# Side-chain edits in a minibinder against a Nostoc tetratricopeptide repeat protein

The target is a tetratricopeptide repeat protein, or possibly one domain of it, from an unclassified Nostoc.

Target sequence: MVEIVGRTSLIVAAGIYHELGEVAKLQGNLDFAKQLYYKALQIYEDKEDWYNASDEYQGLGEIAKLKKNFDEAIVYFQKALDIRIELKISNKISATLIEYGKTLEQQNNYADALQFYIQVLCNDIKHRHNEEWIYEDIQCLARMLQQLGESQFQAIWREATSEECAGEFREAIWAARDRLETES

Starting binder sequence: MDDDDDDDDRNRRPRSLRELVLKTGNSEVIEKLAEVVEKAEEDDSVDPDDILDTFFDIAFSFLS

In silico complex, binder last:
């Protein structure tokens, strides 16, 4: 197996920057995390390593969202999403879509957030992602049902899927919405 | 614990590197590690193995 010595120093640095950025974010050191993600991103883009560059865009979007810079977060999530769709990385597509939707939700843009959450659910089902991912999707959808009401929710669902929200998904979403109302 | 649920796809994030950094848990340690990497990035002659060795030595010193 070939070990790439000269180029490895930059790739090693980028990987370390990424991991330090992840930890800094978990510790709430958001400005430092942003610097670290950006350093990794510059290396990955210069190397045309789009797979890893998309991870840095995702991290930058999450930092921007945590800082409540929602327009900035959307720009970064869109960049991550475009790359991940091009590369067909289904699990990472779902991760970006859900964070994009949550950003729109925090802007009180519930109709657009719902569009994204429907895409997350469809992508998770299509690619057989695990039940815990689908459970989170249901919780996100339930919040939109609560905010928009049943009529608007179903109108948007029909627009997105050409069908009514029905069956087991409807039962799960409505039950989750009912729990939200009793807990408040 | 279901840790033998080894998701090799998920282990693309080296368990030892991230877990090691998390176990140190200290922002001062994170800053020192970033400084090591910055110096290595600025010095084209730095051997990648030296970067990794220094990184792990510093991180391990905070675990003991």
């Amino acid at each position: 197996m070939v070990e790439i010595v000269g180029r490895t120093s930059l790739i090693v640095a980028a990987g370390i920057y990424h991991e330090l950025g992840e930890v800094a974010k978990l510790q709430g050191n958001l400005d430092f995390a942003k610097q670290l993600y950006y350093k990794a991103l510059q290396i990955y883009e210069d190397k045309e390593d789009w797979y890893n560059a998309s991870d840095e865009y995702q991290g930058l979007g999450e930092i921007a969202k945590l800082k409540k810079n929602f327009d900035e977060a959307i720009v970064y999530f869109q960049k991550a999403l475009d790359i991940r769709i091009e590369l067909k990385i289904s699990n990472k597509i779902s991760a970006t879509l859900i964070e994009y939707g949550k950003t729109l939700e925090q802007q009180n843009n519930y109709a657009d957030a719902l569009q994204f959450y429907i895409q997350v659910l469809c992508n998770d089902i299509k690619h057989r992602h695990n039940e815990e991912w689908i459970y989170e999707d249901i919780q996100c959808l339930a919040r939109m049902l609560q905010q928009l009401g049943e009529s608007q929710f179903q109108a948007i669902w029909r627009e997105a899927t050409s069908e009514e929200c029905a069956g087991e998904f409807r039962e799960a979403i409505w039950a989750a919405r009912d729990r939200l109302e009793t807990e408040s | 614990m279901d840790d033998d649920d080894d998701d090799d796809d998920r282990n693309r994030r080296p368990r030892s590197l991230r877990e090691l950094v998390l176990k140190t848990g200290n922002s001062e340690v994170i800053e020192k590690l970033a400084e090591v990497v910055e110096k290595a990035e600025e010095d084209d002659s730095v051997d990648p193995d030296d970067i990794l060795d220094t990184f792990f030595d510093i991180a391990f010193s905070f675990l003991s």

All structures and binding effects described here come from computed models of the complex, and none is measured.

## Across the binder's helices

The first variant, Leu17Glu/Leu22Trp/Ile51Asp, alters two leucines in the binder's first helix and an isoleucine in its third. Their contacts are unknown, because the starting design has no reliable placement on the target. After these edits, the binder is predicted to hold on more loosely than the parent sequence, the best design so far. Its placement remains uncertain. Exchanging two hydrophobic residues for acids may remove useful packing, but no edit is tested alone.

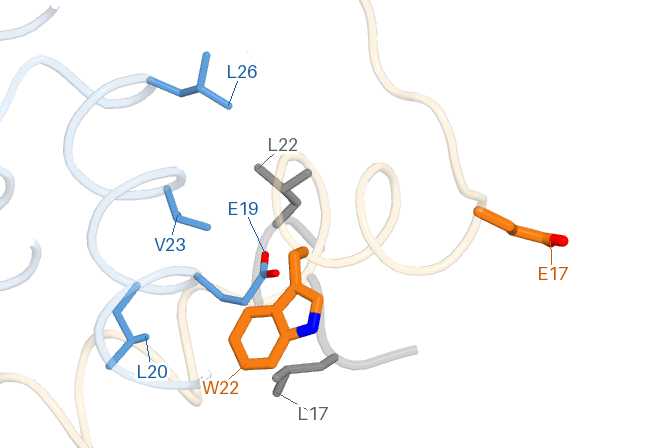
Leu22Trp and Leu17Glu near target Glu19, Leu20, Val23 and Leu26, with old side chains in gray, new ones in orange and target residues in blue. Here and below, any dashes link polar atoms that lie close in one sampled model; only those that persist from model to model count as bonds in the text.

Pro14Ala replaces a proline in the first helix, again without known contacts. The predicted effect on binding is neutral. Alanine usually suits a helix better, but the complex remains undefined and the parent sequence stands.

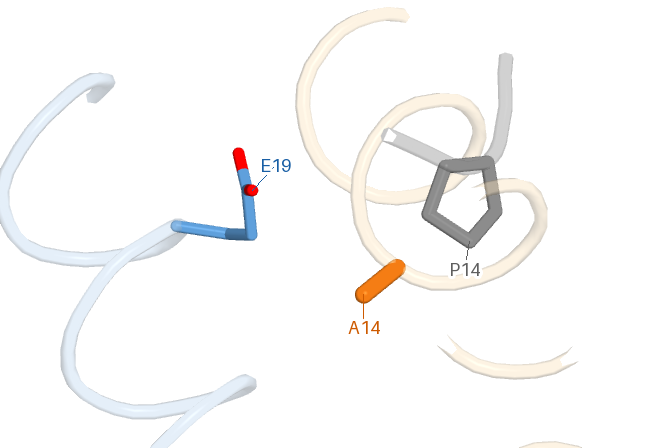
Pro14Ala with target Glu19.

Arg10Met/Asn26Gln removes a positive charge from the first helix and lengthens a loop amide, neither with an assignable partner. Relative to the parent sequence, the pair makes the modelled interaction weaker and is discarded. Without a dependable arrangement of the chains, contacts cannot explain the loss.

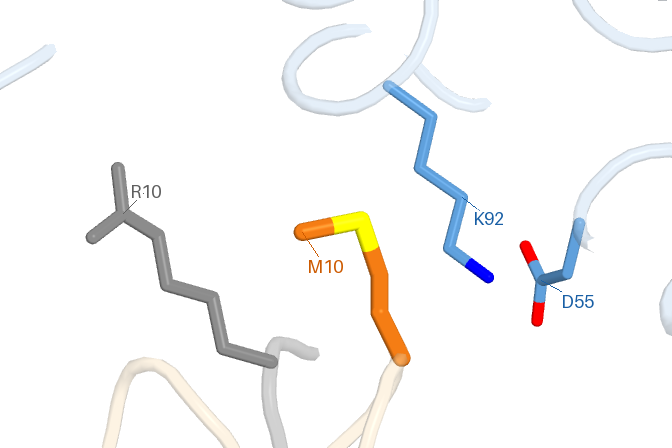
Arg10Met with target Asp55 and Lys92.

Glu41Val replaces an acid in the second helix whose contacts are likewise unknown. After this edit, the binder is expected to hold the target more tightly, and the variant becomes the parent sequence. The complex now takes a defined form, with Val41 grazing target Ala13 and Tyr17. A small hydrophobic side chain probably fits this largely nonpolar patch better than a carboxylate, which is costly to strip of water.

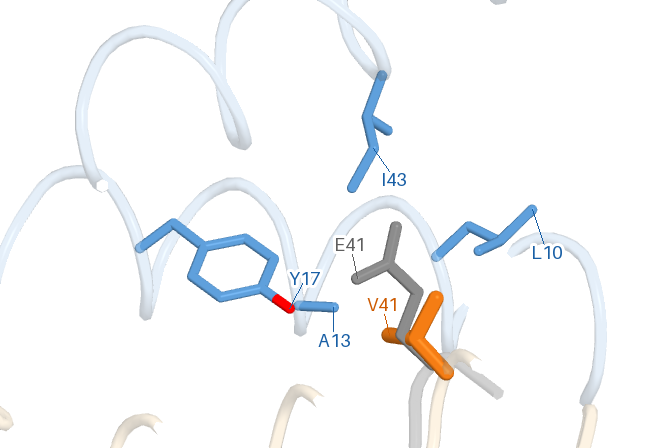
Glu41Val beside target Leu10, Ala13, Tyr17 and Ile43.

Arg18Leu/Glu31Asn/Val41Ala changes that valine and two other contacting residues. In the first helix, Arg18 forms a salt bridge with target Glu19 and packs against target Glu22 and Val23, while Glu31 in the second helix rests on target Phe32. The computed effect on binding is strongly negative, and the variant is dropped. The binder no longer settles reliably on the target. Losing the salt bridge and shrinking residue 41 are both plausible causes, although the three edits cannot be separated.

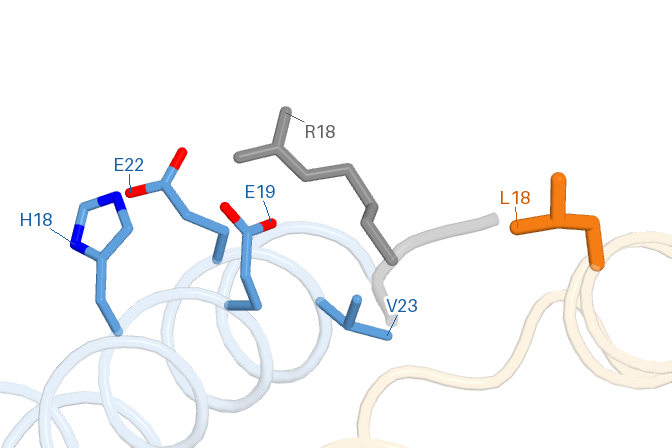
Arg18Leu among target His18, Glu19, Glu22 and Val23.

Phe55Trp enlarges a residue in the third helix that lies against target Ile16. Relative to the parent sequence, it makes the predicted interaction weaker and is not kept. The placement again becomes uncertain, perhaps because the larger indole ring crowds the helices that must meet here.

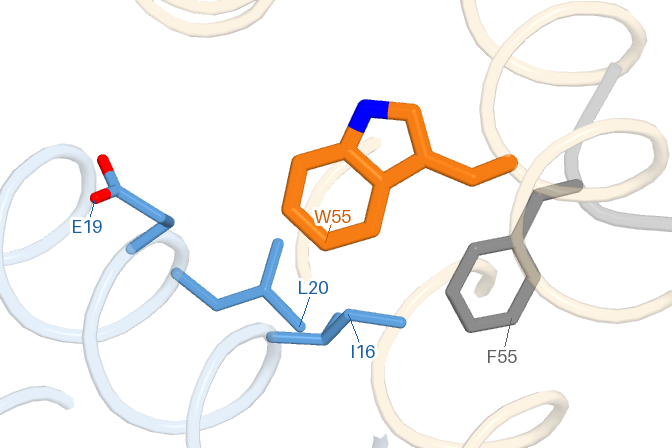
Phe55Trp near target Ile16, Glu19 and Leu20.

## The second helix and the N-terminal segment

Glu38Asp shortens an acid in the second helix that makes a hydrogen bond to target Tyr17 and a salt bridge with target Lys39. After the edit, the modelled binder grips more tightly than the parent sequence and succeeds it. Asp38 keeps both interactions while the binder shifts on the target. The shorter, less flexible side chain may hold the same partners at a lower entropic cost.

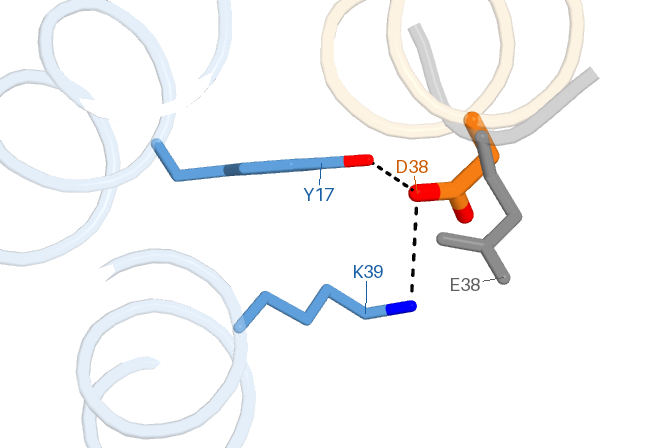
Glu38Asp with target Tyr17 and Lys39.

Ser27Pro lies at the start of the second helix, where serine only brushes target Gln27. Its predicted effect on binding is neutral, so serine stays. Proline makes the same light contact, and a change in the binder's position brings its Val21 against target Val23. Proline is often tolerated in the first turn of a helix, which may explain the indifference.

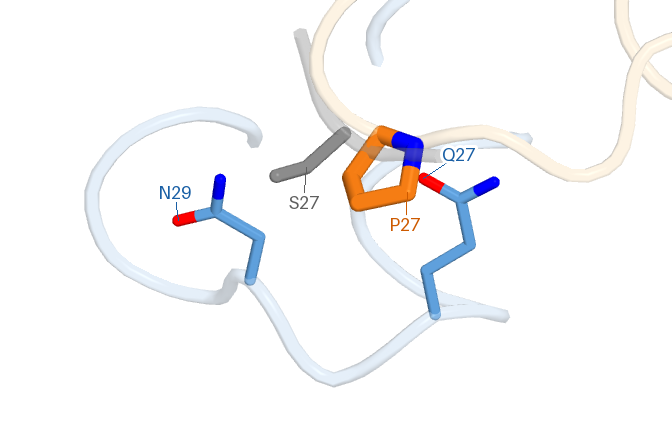
Ser27Pro near target Gln27 and Asn29.

Asp4Glu lengthens a residue in the acidic N-terminal loop that has no persistent contact with the target. The computed interaction is neither stronger nor weaker, and the parent sequence is retained. Although the binder shifts, Glu4 finds no partner either, consistent with a conservative change away from the interface.

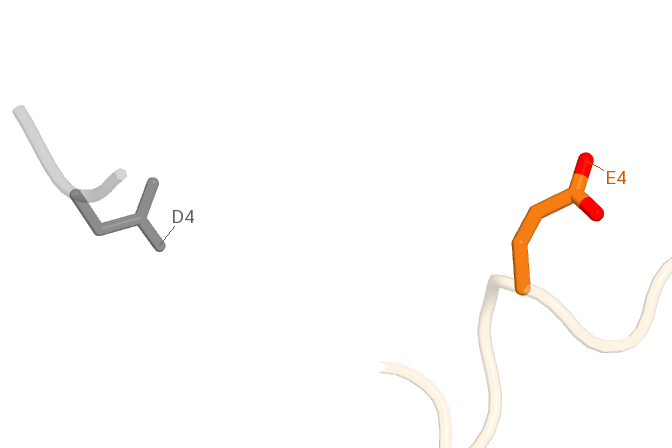
Asp4Glu, with no target residue close enough to draw.

Ile30Val trims a residue in the second helix that packs against target Leu20, Val23, Ala24 and Phe32. After this edit, the binder is predicted to hold on about as tightly as the parent sequence, which keeps its isoleucine. Valine loses target Ala24 but reaches the other three, so this hydrophobic pocket appears to accept either branched side chain.

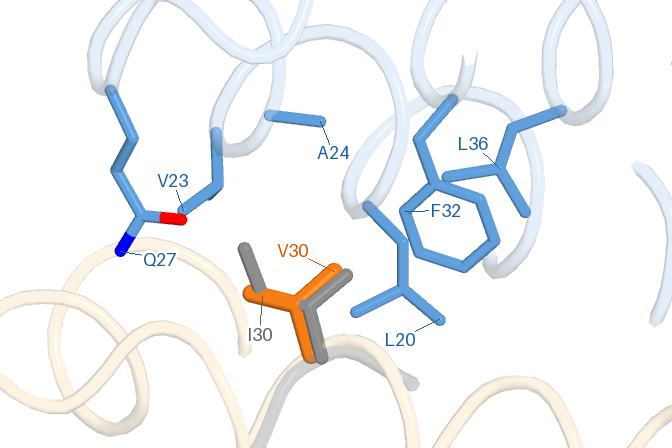
Ile30Val among target Leu20, Val23, Ala24 and Phe32.

## The first helix and its neighbours

Arg12His replaces a residue in the first helix that leans on target Val12. The expected effect on binding is neutral, and the edit is set aside. Histidine makes no lasting contact, suggesting that the arginine's packing contributes little.

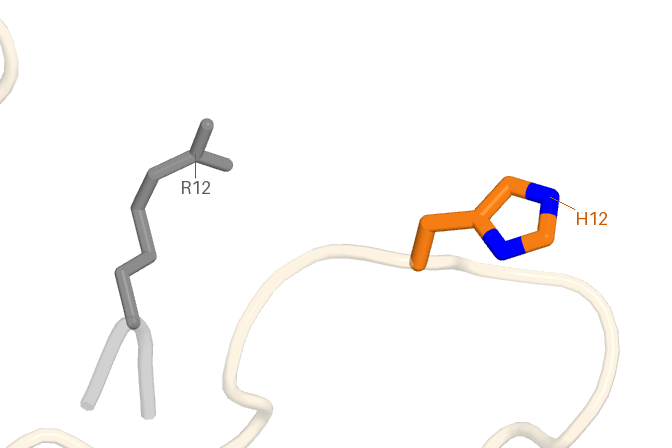
Arg12His, with no target residue within drawing distance.

Leu22Val/Phe55Ala reduces two hydrophobic side chains: Leu22 rests on target Val23 and Leu26, and Phe55 on target Ile16. Relative to the parent sequence, the pair makes the predicted interaction stronger and is carried forward. Val22 retains only target Val23, and Ala55 just skims target Ile16. The binder repositions, so that its Arg13 gains hydrogen bonds to target Tyr44 and the backbone of target Asn52, while its Val46 loses packing on target Ser9 and Ala13. Less bulk may allow better seating, in keeping with the earlier losses in variants bearing tryptophan at either position, but neither edit can take the credit alone.

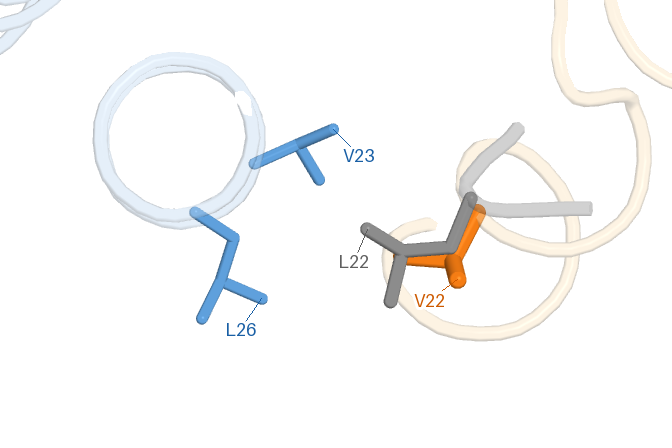
Leu22Val beside target Val23 and Leu26.

Asp6Tyr/Arg10Lys/Asn11Asp spans the N-terminal loop and the start of the first helix. Arg10 packs on target Tyr51, whereas Asp6 lightly touches target Asn91, and Asn11 grazes target Asn52 and Asp55. After these edits, the modelled binder holds on about as tightly as the parent sequence, which remains in place. None of the new residues keeps a stable contact, and as the binder moves, its Arg13 loses both recently gained hydrogen bonds. These peripheral interactions therefore seem dispensable.

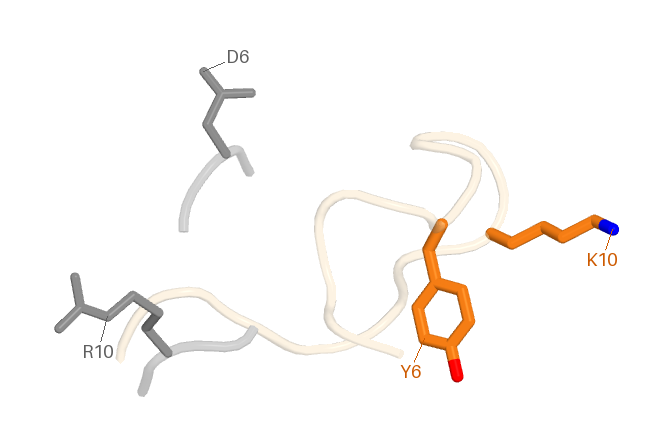
Asp6Tyr and Arg10Lys, with no target residue near enough to show.

## The helical contact face and its margins

Glu31Leu/Leu33Ile/Asp47Thr alters two residues in the second helix and one in the following loop. Glu31 packs on target Phe32, Leu33 packs on target Leu20, and Asp47 is in slight contact with target Ser9. The predicted effect on binding is positive, and this variant becomes the parent sequence. Each new residue keeps its predecessor's partner, so the contacts alone do not explain the gain. Leucine is plausibly a better neighbour than glutamate for an aromatic ring, and removing two acids may ease repulsion from an acidic target, but the contributions are unresolved.

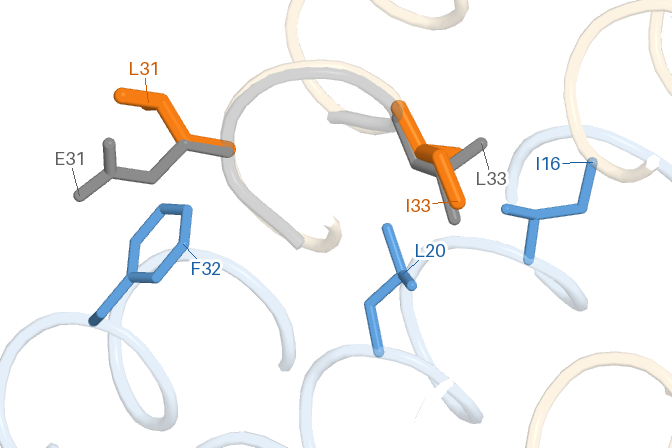
Leu33Ile and Glu31Leu with target Ile16, Leu20 and Phe32.

Ser16Glu adds a charge to the first helix, where serine has no consistent partner on the target. Relative to the parent sequence, it makes the computed interaction stronger and is retained. Glu16 also stays clear of the target. Elsewhere, binder Arg10 gains a salt bridge with target Asp49 and the backbone of binder Val46 forms a hydrogen bond to target Ser9, while binder Arg13 loses packing on target His18, Glu19 and Asp55. The benefit is presumably indirect, perhaps because glutamate stabilises the arginine-rich helix better than serine does.

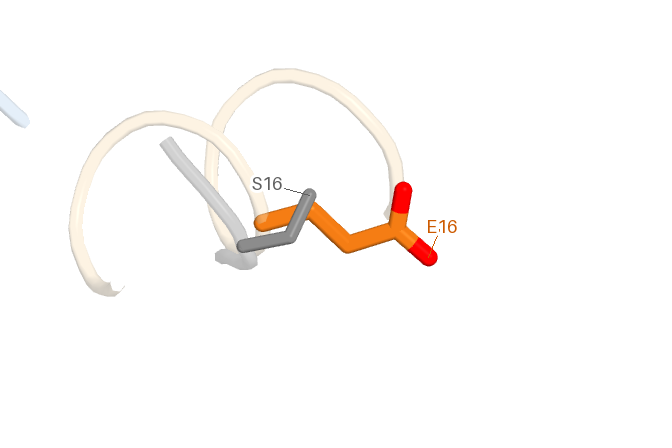
Ser16Glu, with no target residue close enough to appear.

## The assembled interface

This last variant is the best design overall, with a confidently modelled interface and far stronger predicted binding than the starting design. It carries Ser16Glu/Leu22Val/Glu31Leu/Leu33Ile/Glu38Asp/Glu41Val/Asp47Thr/Phe55Ala.

Final binder sequence: MDDDDDDDDRNRRPRELRELVVKTGNSEVILKIAEVVDKAVEDDSVTPDDILDTAFDIAFSFLS

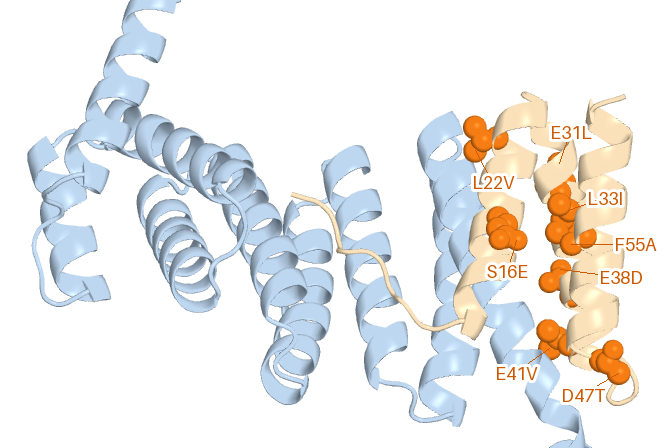
The whole final complex, with the target in pale blue, the binder in pale orange and side chains that differ from the start as orange spheres.

The predictions favor a binder that covers the target's hydrophobic helical face with compact aliphatic side chains. In the second helix, Val41 meets target Leu10 and Tyr17, Val37 covers target Ala13, Ile16 and Tyr17, and Ile30, Leu31 and Ile33 pack around target Leu20 and Phe32. Binder Pro14, Leu17 and Val21 extend this surface over target Ile16 and Val23, while binder Pro48, Ile51 and Leu52 cover target Ser9 and Val12. Of these positions, only 41 shows a predicted gain from an edit made alone.

Around this core, the models favor complementary charges: a short acid at binder position 38 for target Tyr17 and Lys39, and arginines at 15 and 18 for target Glu19. Binder Arg10 also pairs with target Asp49, although its contacts vary between designs, and glutamate at 16 appears to help indirectly. The predictions argue against glutamate at binder position 41 and tryptophan at 55. Less certainly, since the evidence comes from combined edits, they also disfavor acids at 17 and 51, bulk at 22 and the loss of Arg18.